Researcher: The target is a winged helix-turn-helix transcriptional regulator from Eubacteriales.

Target sequence: MTQKNDFYDENAELLKALSNPTRLKIICLLSENKCNVVSIETSLGIKQSNISRQLFVLKSAGIVKGEREGNEIFYEIINEKVIRLVNCLEN

Starting antibody Fv: VH: QVQLVQSGAEVKKPGASVKVSCKASGYTSLNFLIHWVRQAPGQRLEWMGWIWMADGGARYSQKFQDRVTITRDTSTTTAYMELSSLRSEDTAVYYCALLNYLLGLGGRGIWGQGTMVTVSS VL: DIVMTQSPDSLAVSLGERATINCKSSQSLLSSSYNRNELAWYQQKPGQPPNLLIYWASTRHSGVPDRFSGSGSGTDFTLTISSLQAEDVAVYYCHQYYSSSYTFGGGTKVEIK

Co-folded model of the target and the binder:
């Protein structure tokens, strides 16, 4: 059953989503301010098509979400566990 | 935690440019934003923009985007804010700051000491 | 941009009395992601940079005395100084970080009556 198995499966999936240098860079930036794809591109020097793919992975893993602000979609981290993990890695 | 030390006060004539520096120390990585905020005498704080120190990408407020350039030098871990075509209403204290309330990496609500820029004829 | 409106512009309060400062935003600051309001309060004394008091609308920053508290949600926020001390004479600013473009309130000057 049980809830312990869900814990390990869920966190393993979370860690898989974070095990990519580009996705880690995106997470570090988003921990500082919410950003649209253009801002992520200009800030990190990574092409928009790659960023969109990485955001899709992060979104599918429940780590980020997009919210519309006017005509743009801004992304933010929604998983506080990820924020704490990044803090540990920066330490 | 990160500490921010800014360059000294400046007096400029209208039409000139000013470049204020902000040196960071006490960091463990370059994965943080340095924000620039100004305050004219007796007025509210105005956000001008930020720079991602690791890769140097910058974002600007709409009000300042035509006159402000924010850059950094990773070898000295220093951010720079340059404001061009100065007018008398640009007389203000210019601050650099760490404004990350979510993680607090580098420090939550850490400000430089401020740089007074006076624009007068 | 999100407009931040503070009231009053200035406030005179006797030592040991309660000071109440209001801040209103032109749109909700409540993050659906964190279920918290992305609003901070700063104290600023003459010739000094701003000093962080409160973030997430109600979370007291490390080292800030217990007499400072923040409350409110959505568009209406309050900073309360429960027992004003001499060292609390300053200008107080609210600040929203909900938008990618940050804005600040006009400030409230707190003085001793």
């Amino acid at each position: 059953m049980t809830q312990k198995n869900d814990f390990y499966d869920e966190n393993a999936e979370l860690l898989k989503a974070l095990s990519n240098p580009t996705r880690l860079k995106i997470i570090c930036l988003l921990s500082e301010n919410k950003c649209n794809v253009v801002s992520i591109e200009t800030s990190l020097g990574i092409k928009q098509s790659n960023i969109s793919r990485q955001l899709f992975v992060l979104k599918s893993a429940g780590i980020v979400k997009g919210e519309r602000e006017g005509n743009e979609i801004f992304y933010e981290i929604i998983n506080e566990k990820v924020i704490r993990l990044v803090n540990c890695l920066e330490n | 935690q990160v500490q921010l030390v800014q360059s000294g006060a400046e007096v400029k004539k209208p039409g000139a440019s000013v470049k204020v520096s902000c040196k960071a120390s006490g960091y463990t990585s370059l994965n943080f934003l340095i924000h620039w905020v100004r305050q004219a005498p007796g007025q509210r704080l105005e956000w001008m923009g930020w720079i991602w120190m690791a890769d140097g990408g910058a974002r600007y407020s709409q009000k300042f985007q035509d006159r402000v350039t924010i850059t950094r030098d990773t070898s000295t871990t220093t951010a720079y804010m340059e404001l061009s075509s100065l007018r008398s209403e640009d007389t203000a204290v210019y601050y650099c700051a760490l404004l990350n309330y979510l993680l607090g990496l580098g420090g939550r609500g850490i400000w430089g000491q401020g740089t007074m820029v006076t624009v007068s004829s | 941009d999100i407009v931040m409106t503070q009231s009053p512009d200035s406030l005179a309060v006797s030592l040991g009395e309660r000071a109440t400062i209001n801040c209103k935003s032109s749109q909700s600051l409540l993050s659906s992601s964190y279920n918290r309001n992305e609003l901070a309060w700063y104290q600023q004394k003459p010739g000094q940079p701003p000093n962080l008091l409160i973030y997430w609308a109600s979370t007291r920053h490390s080292g800030v005395p217990d007499r400072f508290s923040g409350s409110g949600s959505g568009t209406d926020f309050t900073l309360t100084i429960s027992s004003l001390q001499a060292e609390d004479v300053a200008v107080y600013y609210c600040h929203q970080y909900y938008s990618s473009s940050y804005t600040f309130g006009g400030g409230t000057k707190v003085e001793i009556k």

Modeller: Every structure here is computed, and all statements about binding are inferred from those structures, with nothing measured.

Researcher: Numbering sequentially along each chain, what happens with valine in place of heavy-chain Leu103 and glutamate in place of light-chain Ser100?

Modeller: The leucine rests against the target's Ser31, Ile83 and Asn87, and the serine against its Phe74. Predicted binding is weaker, and the variant has no reliable placement on the target. Valine may be too short, or glutamate may suit an aromatic neighbour poorly, but the effects cannot be separated.

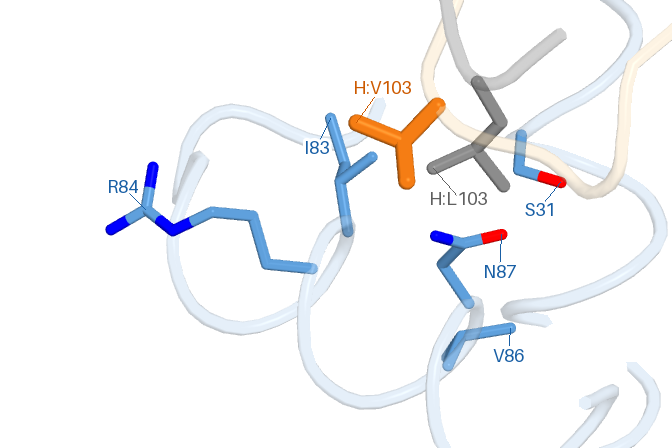
Valine in place of heavy-chain Leu103, overlaid on the earlier pose near target Ser31, Ile83 and Asn87, with the old side chain gray, the new one orange and target residues blue. The close-ups each come from a single predicted structure, whose polar contacts are dashed; only those that persist from model to model count as bonds in the text.

Researcher: What about just glycine in place of light-chain Ser100?

Modeller: This removes the small side chain lying against target Phe74. The variant is predicted to bind more weakly than the starting design, and its pose is uncertain. Glycine offers less packing surface and makes a loop more flexible, either of which could matter.

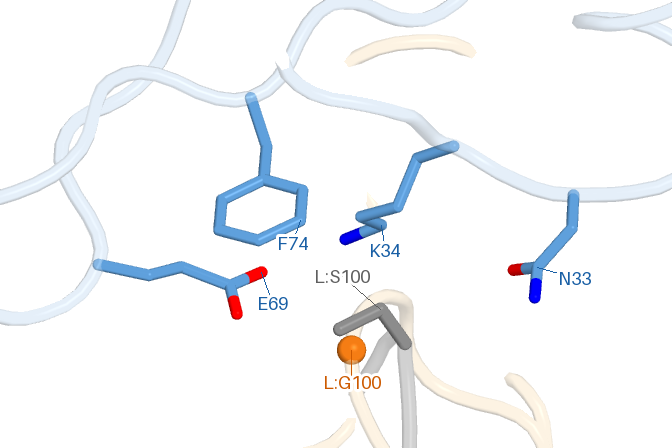
Glycine in place of light-chain Ser100, overlaid on the earlier pose near target Lys34 and Phe74.

Researcher: And asparagine in place of that same Ser100?

Modeller: Again the contact at stake is with target Phe74, and predicted binding is weaker. No dependable pose emerges to show why. A larger polar side chain seems a poor substitute, so the starting design remains the incumbent.

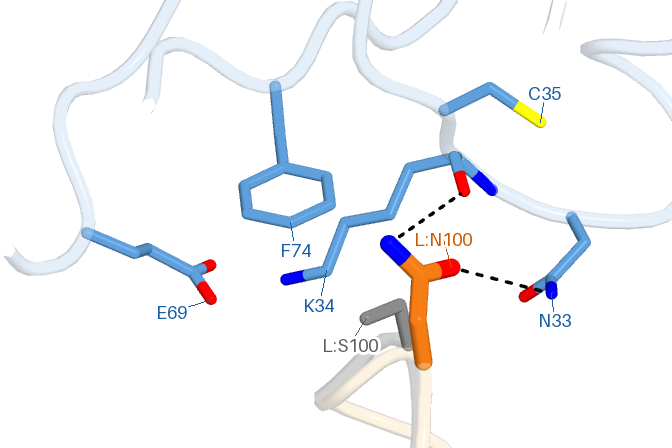
Asparagine in place of light-chain Ser100, with target Lys34, Glu69 and Phe74.

Researcher: How does glutamate in place of light-chain Tyr98 fare?

Modeller: The tyrosine hydrogen-bonds through its backbone to target Lys34. The mutation weakens predicted binding and leaves the docking unresolved. Glutamate might seem a natural partner for that lysine, but target Glu67 is also nearby and may repel it.

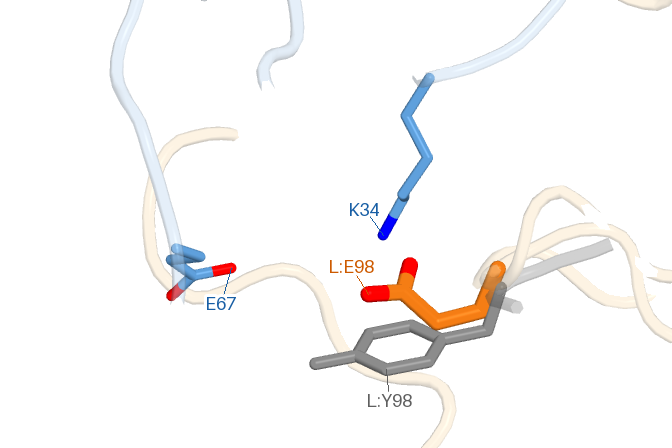
Glutamate in place of light-chain Tyr98, overlaid on the earlier pose near target Lys34 and Glu67.

Researcher: What does glutamate in place of heavy-chain Asp55 do?

Modeller: The aspartate lies against target Leu44. Predicted binding is stronger, and this variant becomes the incumbent. Glu55 packs against target Lys25 and forms a salt bridge with it, probably because the extra methylene lets the same charge reach a partner. Heavy-chain Trp52 also meets that lysine, while light-chain Ser100 gains a hydrogen bond to target Glu69.

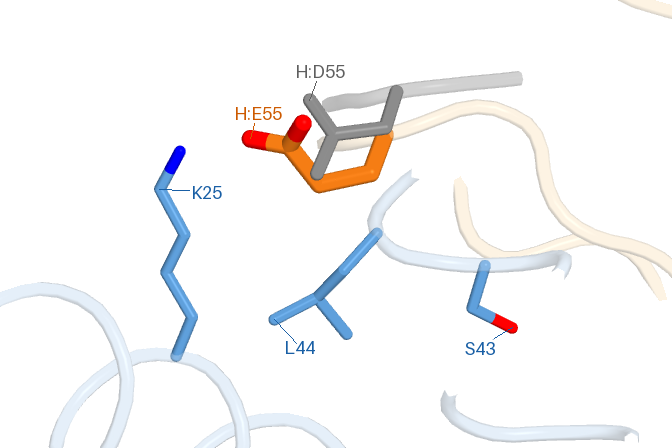
Glutamate in place of heavy-chain Asp55, with target Lys25, Ser43 and Leu44.

Researcher: Take tyrosine in place of heavy-chain Leu33, with serine in place of light-chain Arg36.

Modeller: The leucine packs against target Glu32 and hydrogen-bonds to it through the backbone, while the arginine forms a salt bridge with target Glu80. Predicted binding is much weaker than the incumbent's, with no trustworthy pose. The ring may crowd the interface, and serine cannot keep the charge pair. Either could be responsible.

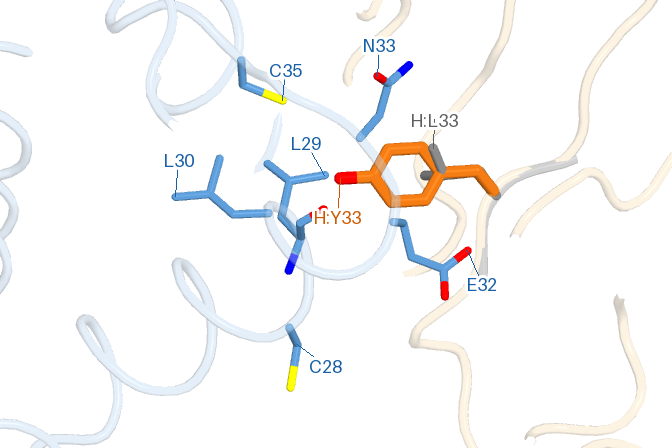
Tyrosine in place of heavy-chain Leu33, overlaid on the earlier pose near target Leu29, Glu32 and Asn33.

Researcher: What about threonine in place of heavy-chain Ser29 and proline in place of heavy-chain Gly57?

Modeller: The serine hydrogen-bonds to target Glu90, and the glycine only grazes target Thr42 and Ser43. Together the mutations give weaker predicted binding and an uncertain placement. Threonine keeps a hydroxyl but adds bulk, and proline restricts the backbone, so there are two possible causes.

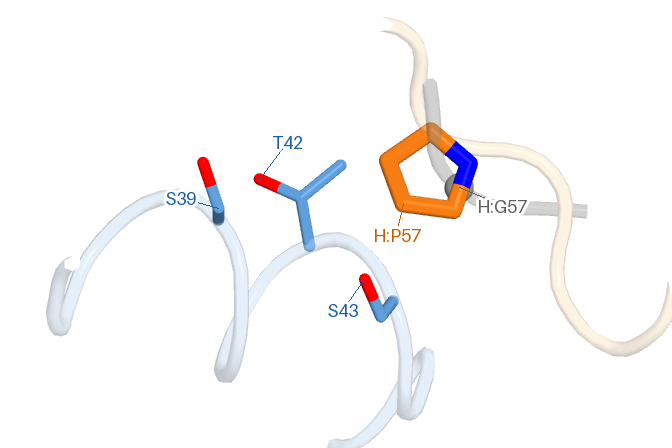
Proline in place of heavy-chain Gly57, with target Ser39, Thr42 and Ser43.

Researcher: Suppose we have threonine in place of heavy-chain Leu105 and arginine in place of light-chain Ser100.

Modeller: In the incumbent, the leucine contacts target Glu90. The serine lies against target Lys34 and Phe74 and hydrogen-bonds to Glu69. This pair is predicted to bind more weakly. Arg100 stays against Phe74 and makes a salt bridge with target Glu72, but loses the bonds to Glu69. Thr105 merely brushes target Asn87, and heavy-chain Ser29 loses its bond to Glu90. The losses apparently outweigh the gains.

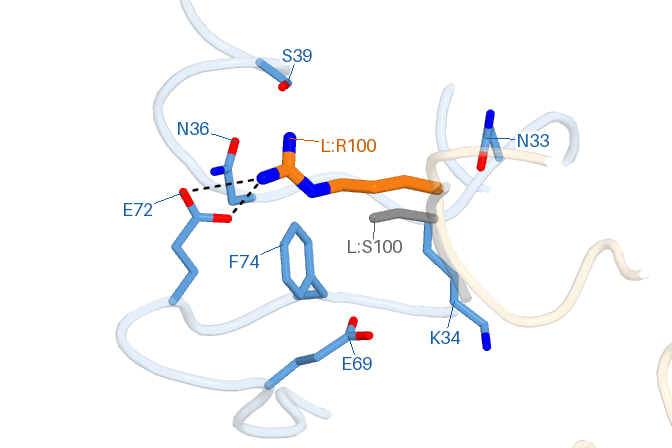
Arginine in place of light-chain Ser100, with target Lys34, Glu69, Glu72 and Phe74.

Researcher: What happens with glutamate in place of heavy-chain Gly57, on its own?

Modeller: That glycine makes only glancing contact with target Thr42 and Ser43. Predicted binding becomes far weaker, and no convincing pose remains. Taken with the proline variant, this suggests the position has little room or needs a backbone shape that glycine adopts easily. A residue can matter while touching very little.

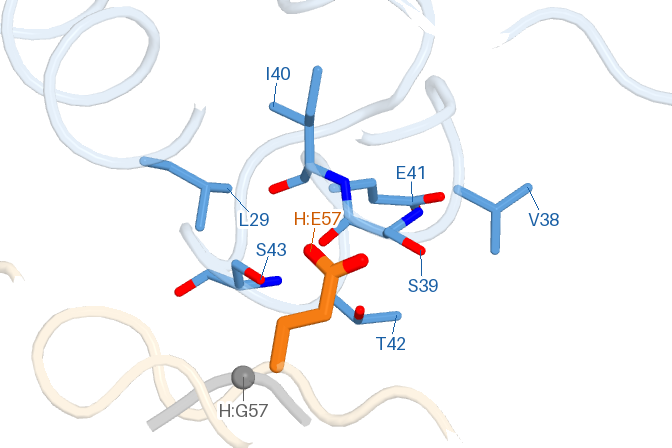
Glutamate in place of heavy-chain Gly57, overlaid on the earlier pose near target Ser39, Thr42 and Ser43.

Researcher: How about tyrosine in place of heavy-chain Leu103 and methionine in place of light-chain Ser100?

Modeller: The leucine contacts target Ser31, Ile83, Val86 and Asn87, and the serine meets target Lys34, Glu69 and Phe74. With stronger predicted binding, this variant takes over as the incumbent. Tyr103 retains Ile83 and Asn87. Met100 gives up the bonds to Glu69 but spreads across target Lys34, Cys35, Asn36 and Phe74, and light-chain Glu38 gains a salt bridge with Lys34. A flexible, nonpolar side chain plausibly fills this patch well, though neither mutation can be credited alone.

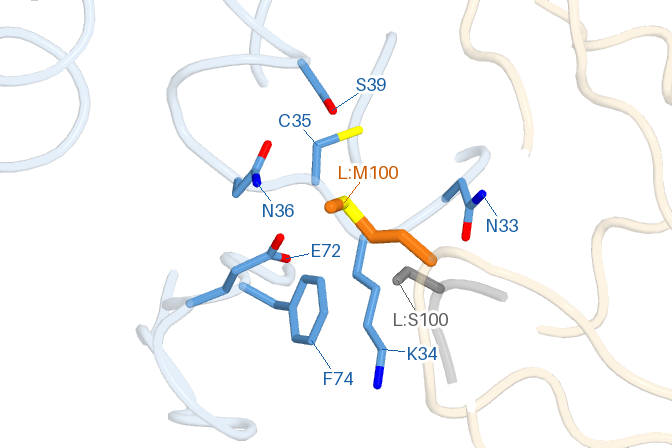
Methionine in place of light-chain Ser100, with target Lys34, Cys35, Asn36 and Phe74.

Researcher: Consider arginine in place of both heavy-chain Asn31 and heavy-chain Trp52.

Modeller: The asparagine hydrogen-bonds to target Ser31, Glu90 and the backbone of Cys28. The tryptophan covers target Lys25, Cys28, Leu29, Ser43 and Leu44. Predicted binding is much weaker. Arg31 forms a salt bridge with target Glu90 and Arg52 with target Glu32, but the tryptophan's broad packing disappears, as does the bridge from heavy-chain Glu55 to Lys25. The new charge pairs probably cannot make up for uncovering a largely hydrophobic patch.

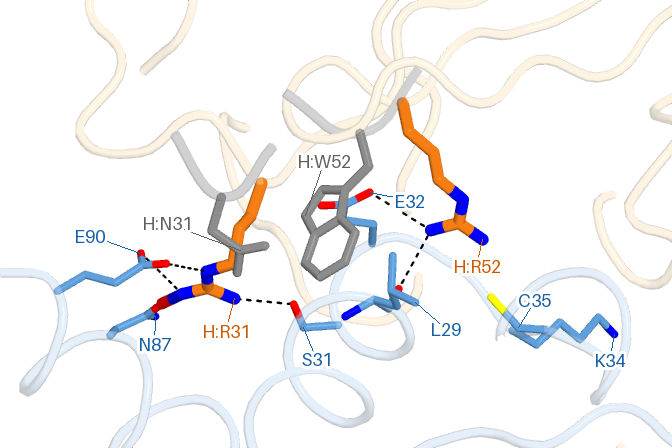
Arginine in place of heavy-chain Asn31 and Trp52, with target Leu29, Ser31, Glu32, Asn87 and Glu90.

Researcher: What about aspartate in place of light-chain Tyr97 and phenylalanine in place of light-chain Tyr98?

Modeller: Tyr97 just reaches target Lys34. Tyr98 keeps its backbone bond to that lysine, hydrogen-bonds to target Glu67 and lies against Glu69. The variant is predicted to bind far more weakly and cannot be placed with confidence. Phenylalanine lacks the hydroxyl, while aspartate removes a ring that may support the loop and adds negative charge to an acidic region. Their shares are unknown.

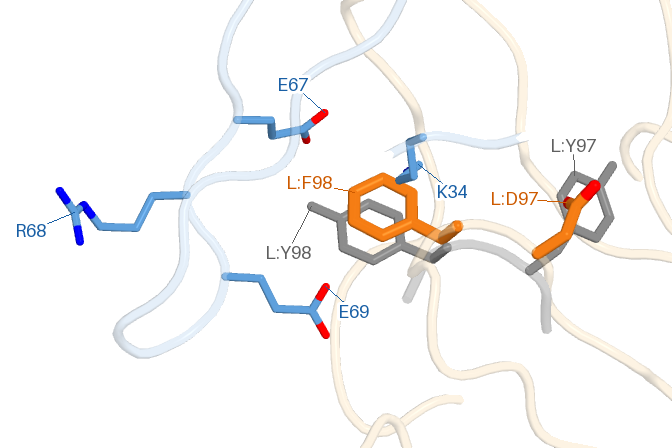
Aspartate in place of light-chain Tyr97 and phenylalanine in place of Tyr98, overlaid on the earlier pose near target Lys34, Glu67 and Glu69.

Researcher: And aspartate in place of light-chain Tyr102?

Modeller: The tyrosine hydrogen-bonds to target Asn33. Much weaker predicted binding follows, and Asp102 makes no lasting contact with the target. One lost bond hardly explains so large a change, so the ring may also support the surrounding loops, or the new charge may be poorly tolerated.

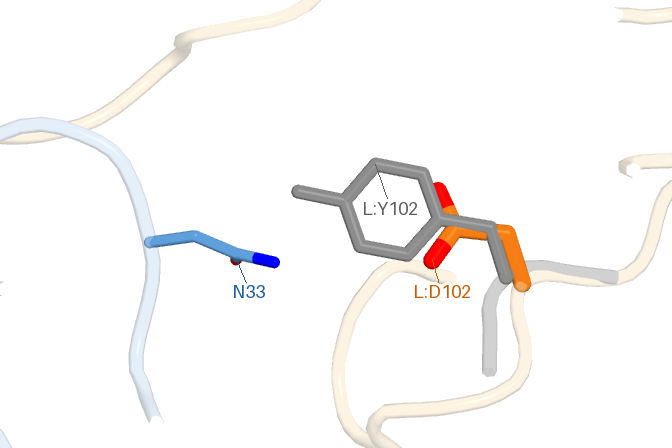
Aspartate in place of light-chain Tyr102, with target Asn33.

Researcher: What does valine in place of heavy-chain Leu105 do?

Modeller: The leucine now rests on target Asn87. Predicted binding is essentially unchanged, and the incumbent stays. Val105 only skims target Asn87 and Asn91, which suggests that close packing here contributes little.

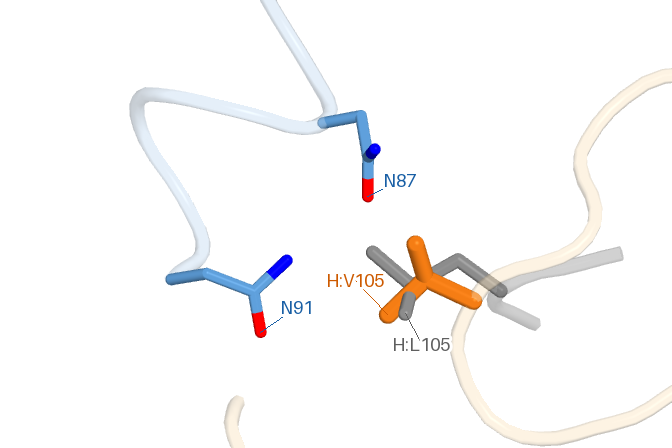
Valine in place of heavy-chain Leu105, with target Asn87 and Asn91.

Researcher: Take methionine in place of heavy-chain Leu33, with histidine in place of light-chain Tyr98.

Modeller: The leucine packs against target Glu32 and Asn33, with a backbone bond to Glu32. The tyrosine contacts target Lys34, Glu67 and Glu69. Here predicted binding is weaker. Met33 keeps the packing without the bond, and His98 keeps only the backbone bond to Lys34. Heavy-chain Asn31 also loses its bond to the backbone of target Cys28. Several small losses may add up, with no single mutation clearly at fault.

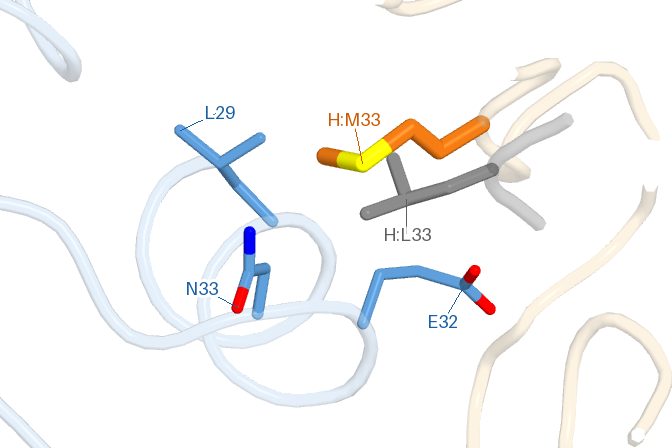
Methionine in place of heavy-chain Leu33, with target Leu29, Glu32 and Asn33.

Researcher: What about arginine in place of light-chain Tyr98?

Modeller: The tyrosine's partners are still target Lys34, Glu67 and Glu69. This mutation strengthens predicted binding and is carried into a new incumbent. Arg98 keeps the backbone bond to Lys34, but loses the other contacts and sits near the lysine's like charge, so direct contacts do not explain the gain. Attraction to nearby target Glu67, Glu69 and Glu76 is plausible, and would fit the earlier result with glutamate here.

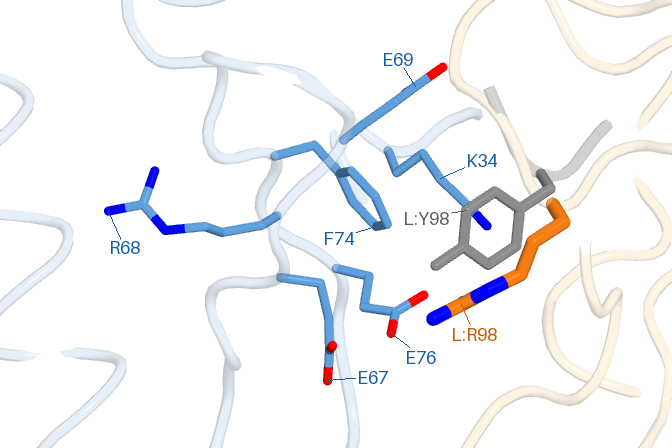
Arginine in place of light-chain Tyr98, with target Lys34, Glu67, Glu69 and Glu76.

Researcher: How do serine in place of heavy-chain Asn100 and arginine in place of heavy-chain Leu102 fare?

Modeller: The asparagine hydrogen-bonds to target Glu32 and the backbone of Ser31, while the leucine has no consistent target contact. Predicted binding is stronger, and both mutations join the incumbent. Ser100 keeps a bond to Glu32. Arg102 forms salt bridges with target Glu32 and Glu90, hydrogen-bonds to Ser31 and packs against Ile83. A few hydrogen bonds elsewhere are lost, including light-chain Tyr102's to target Asn33. The smaller serine may make room for the arginine, but only their joint effect is known.

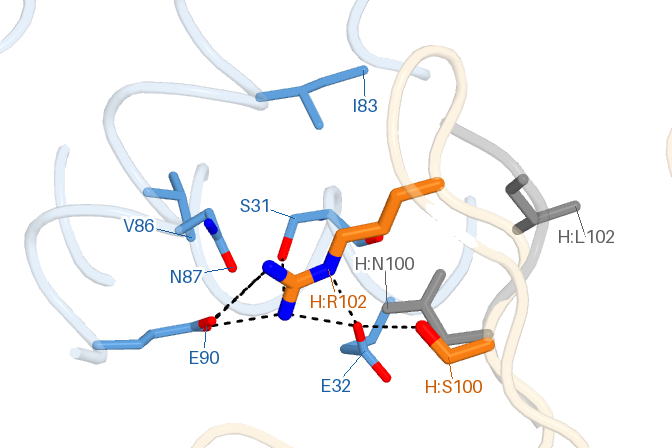
Serine in place of heavy-chain Asn100 and arginine in place of Leu102, with the old binder overlaid on the new pose near target Ser31, Glu32, Ile83 and Glu90.

Researcher: What happens with glutamine in place of heavy-chain Trp50 and phenylalanine in place of light-chain Tyr34?

Modeller: The tryptophan packs against target Leu29 and Cys35. The tyrosine hydrogen-bonds to the backbone of target Ile77 and rests on Ile78. Predicted binding is far weaker, so the incumbent stands. The antibody adopts a different pose, with Gln50 making no stable contact and Phe34 lying against target Lys25 and Leu44. Losing the large ring, the hydroxyl or both probably unsettles the original arrangement.

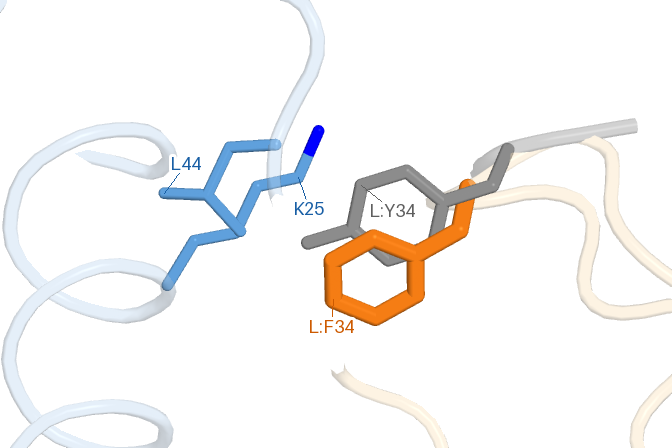
Phenylalanine in place of light-chain Tyr34, with the old binder overlaid on the new pose near target Lys25 and Leu44.

Researcher: Which design is best overall?

Modeller: It carries heavy-chain Glu55, Ser100, Arg102 and Tyr103 with light-chain Arg98 and Met100. Its predicted binding is much stronger than the starting design's, and its interface is modelled with confidence.

Its sequence: VH: QVQLVQSGAEVKKPGASVKVSCKASGYTSLNFLIHWVRQAPGQRLEWMGWIWMAEGGARYSQKFQDRVTITRDTSTTTAYMELSSLRSEDTAVYYCALLSYRYGLGGRGIWGQGTMVTVSS VL: DIVMTQSPDSLAVSLGERATINCKSSQSLLSSSYNRNELAWYQQKPGQPPNLLIYWASTRHSGVPDRFSGSGSGTDFTLTISSLQAEDVAVYYCHQYRSMSYTFGGGTKVEIK

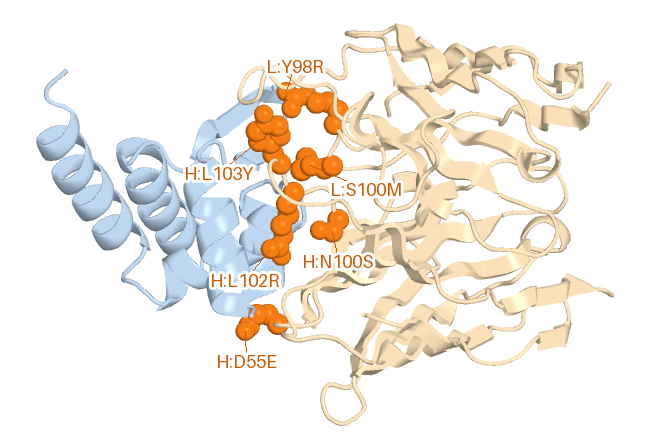
The whole final complex, with the target pale blue, the binder pale orange and side chains that differ from the start as orange spheres.

Researcher: So what does this target want from a binder?

Modeller: The predictions favor large aromatics, heavy-chain Trp50 and Trp52, over target Cys28, Leu29, Cys35 and Leu44, with a long acidic side chain at heavy-chain 55 reaching Lys25. They favor arginine where target glutamates cluster: heavy-chain Arg102 bridges Glu32 and Glu90, and in this design light-chain Arg98 bridges Glu67 and Glu76. Light-chain Met100 supplies nonpolar packing at target Phe74, and heavy-chain Asn31, heavy-chain Ser100 and light-chain Tyr34 supply hydrogen bonds. Heavy-chain 105 appears more tolerant.

They disfavor acidic residues at light-chain 98 and 102, glycine or asparagine at light-chain 100, and the replacements tried for heavy-chain Gly57. Variants that gave up either tryptophan also did poorly, although each carried another mutation. Added charge appears to help when it finds a partner and leaves the hydrophobic packing intact.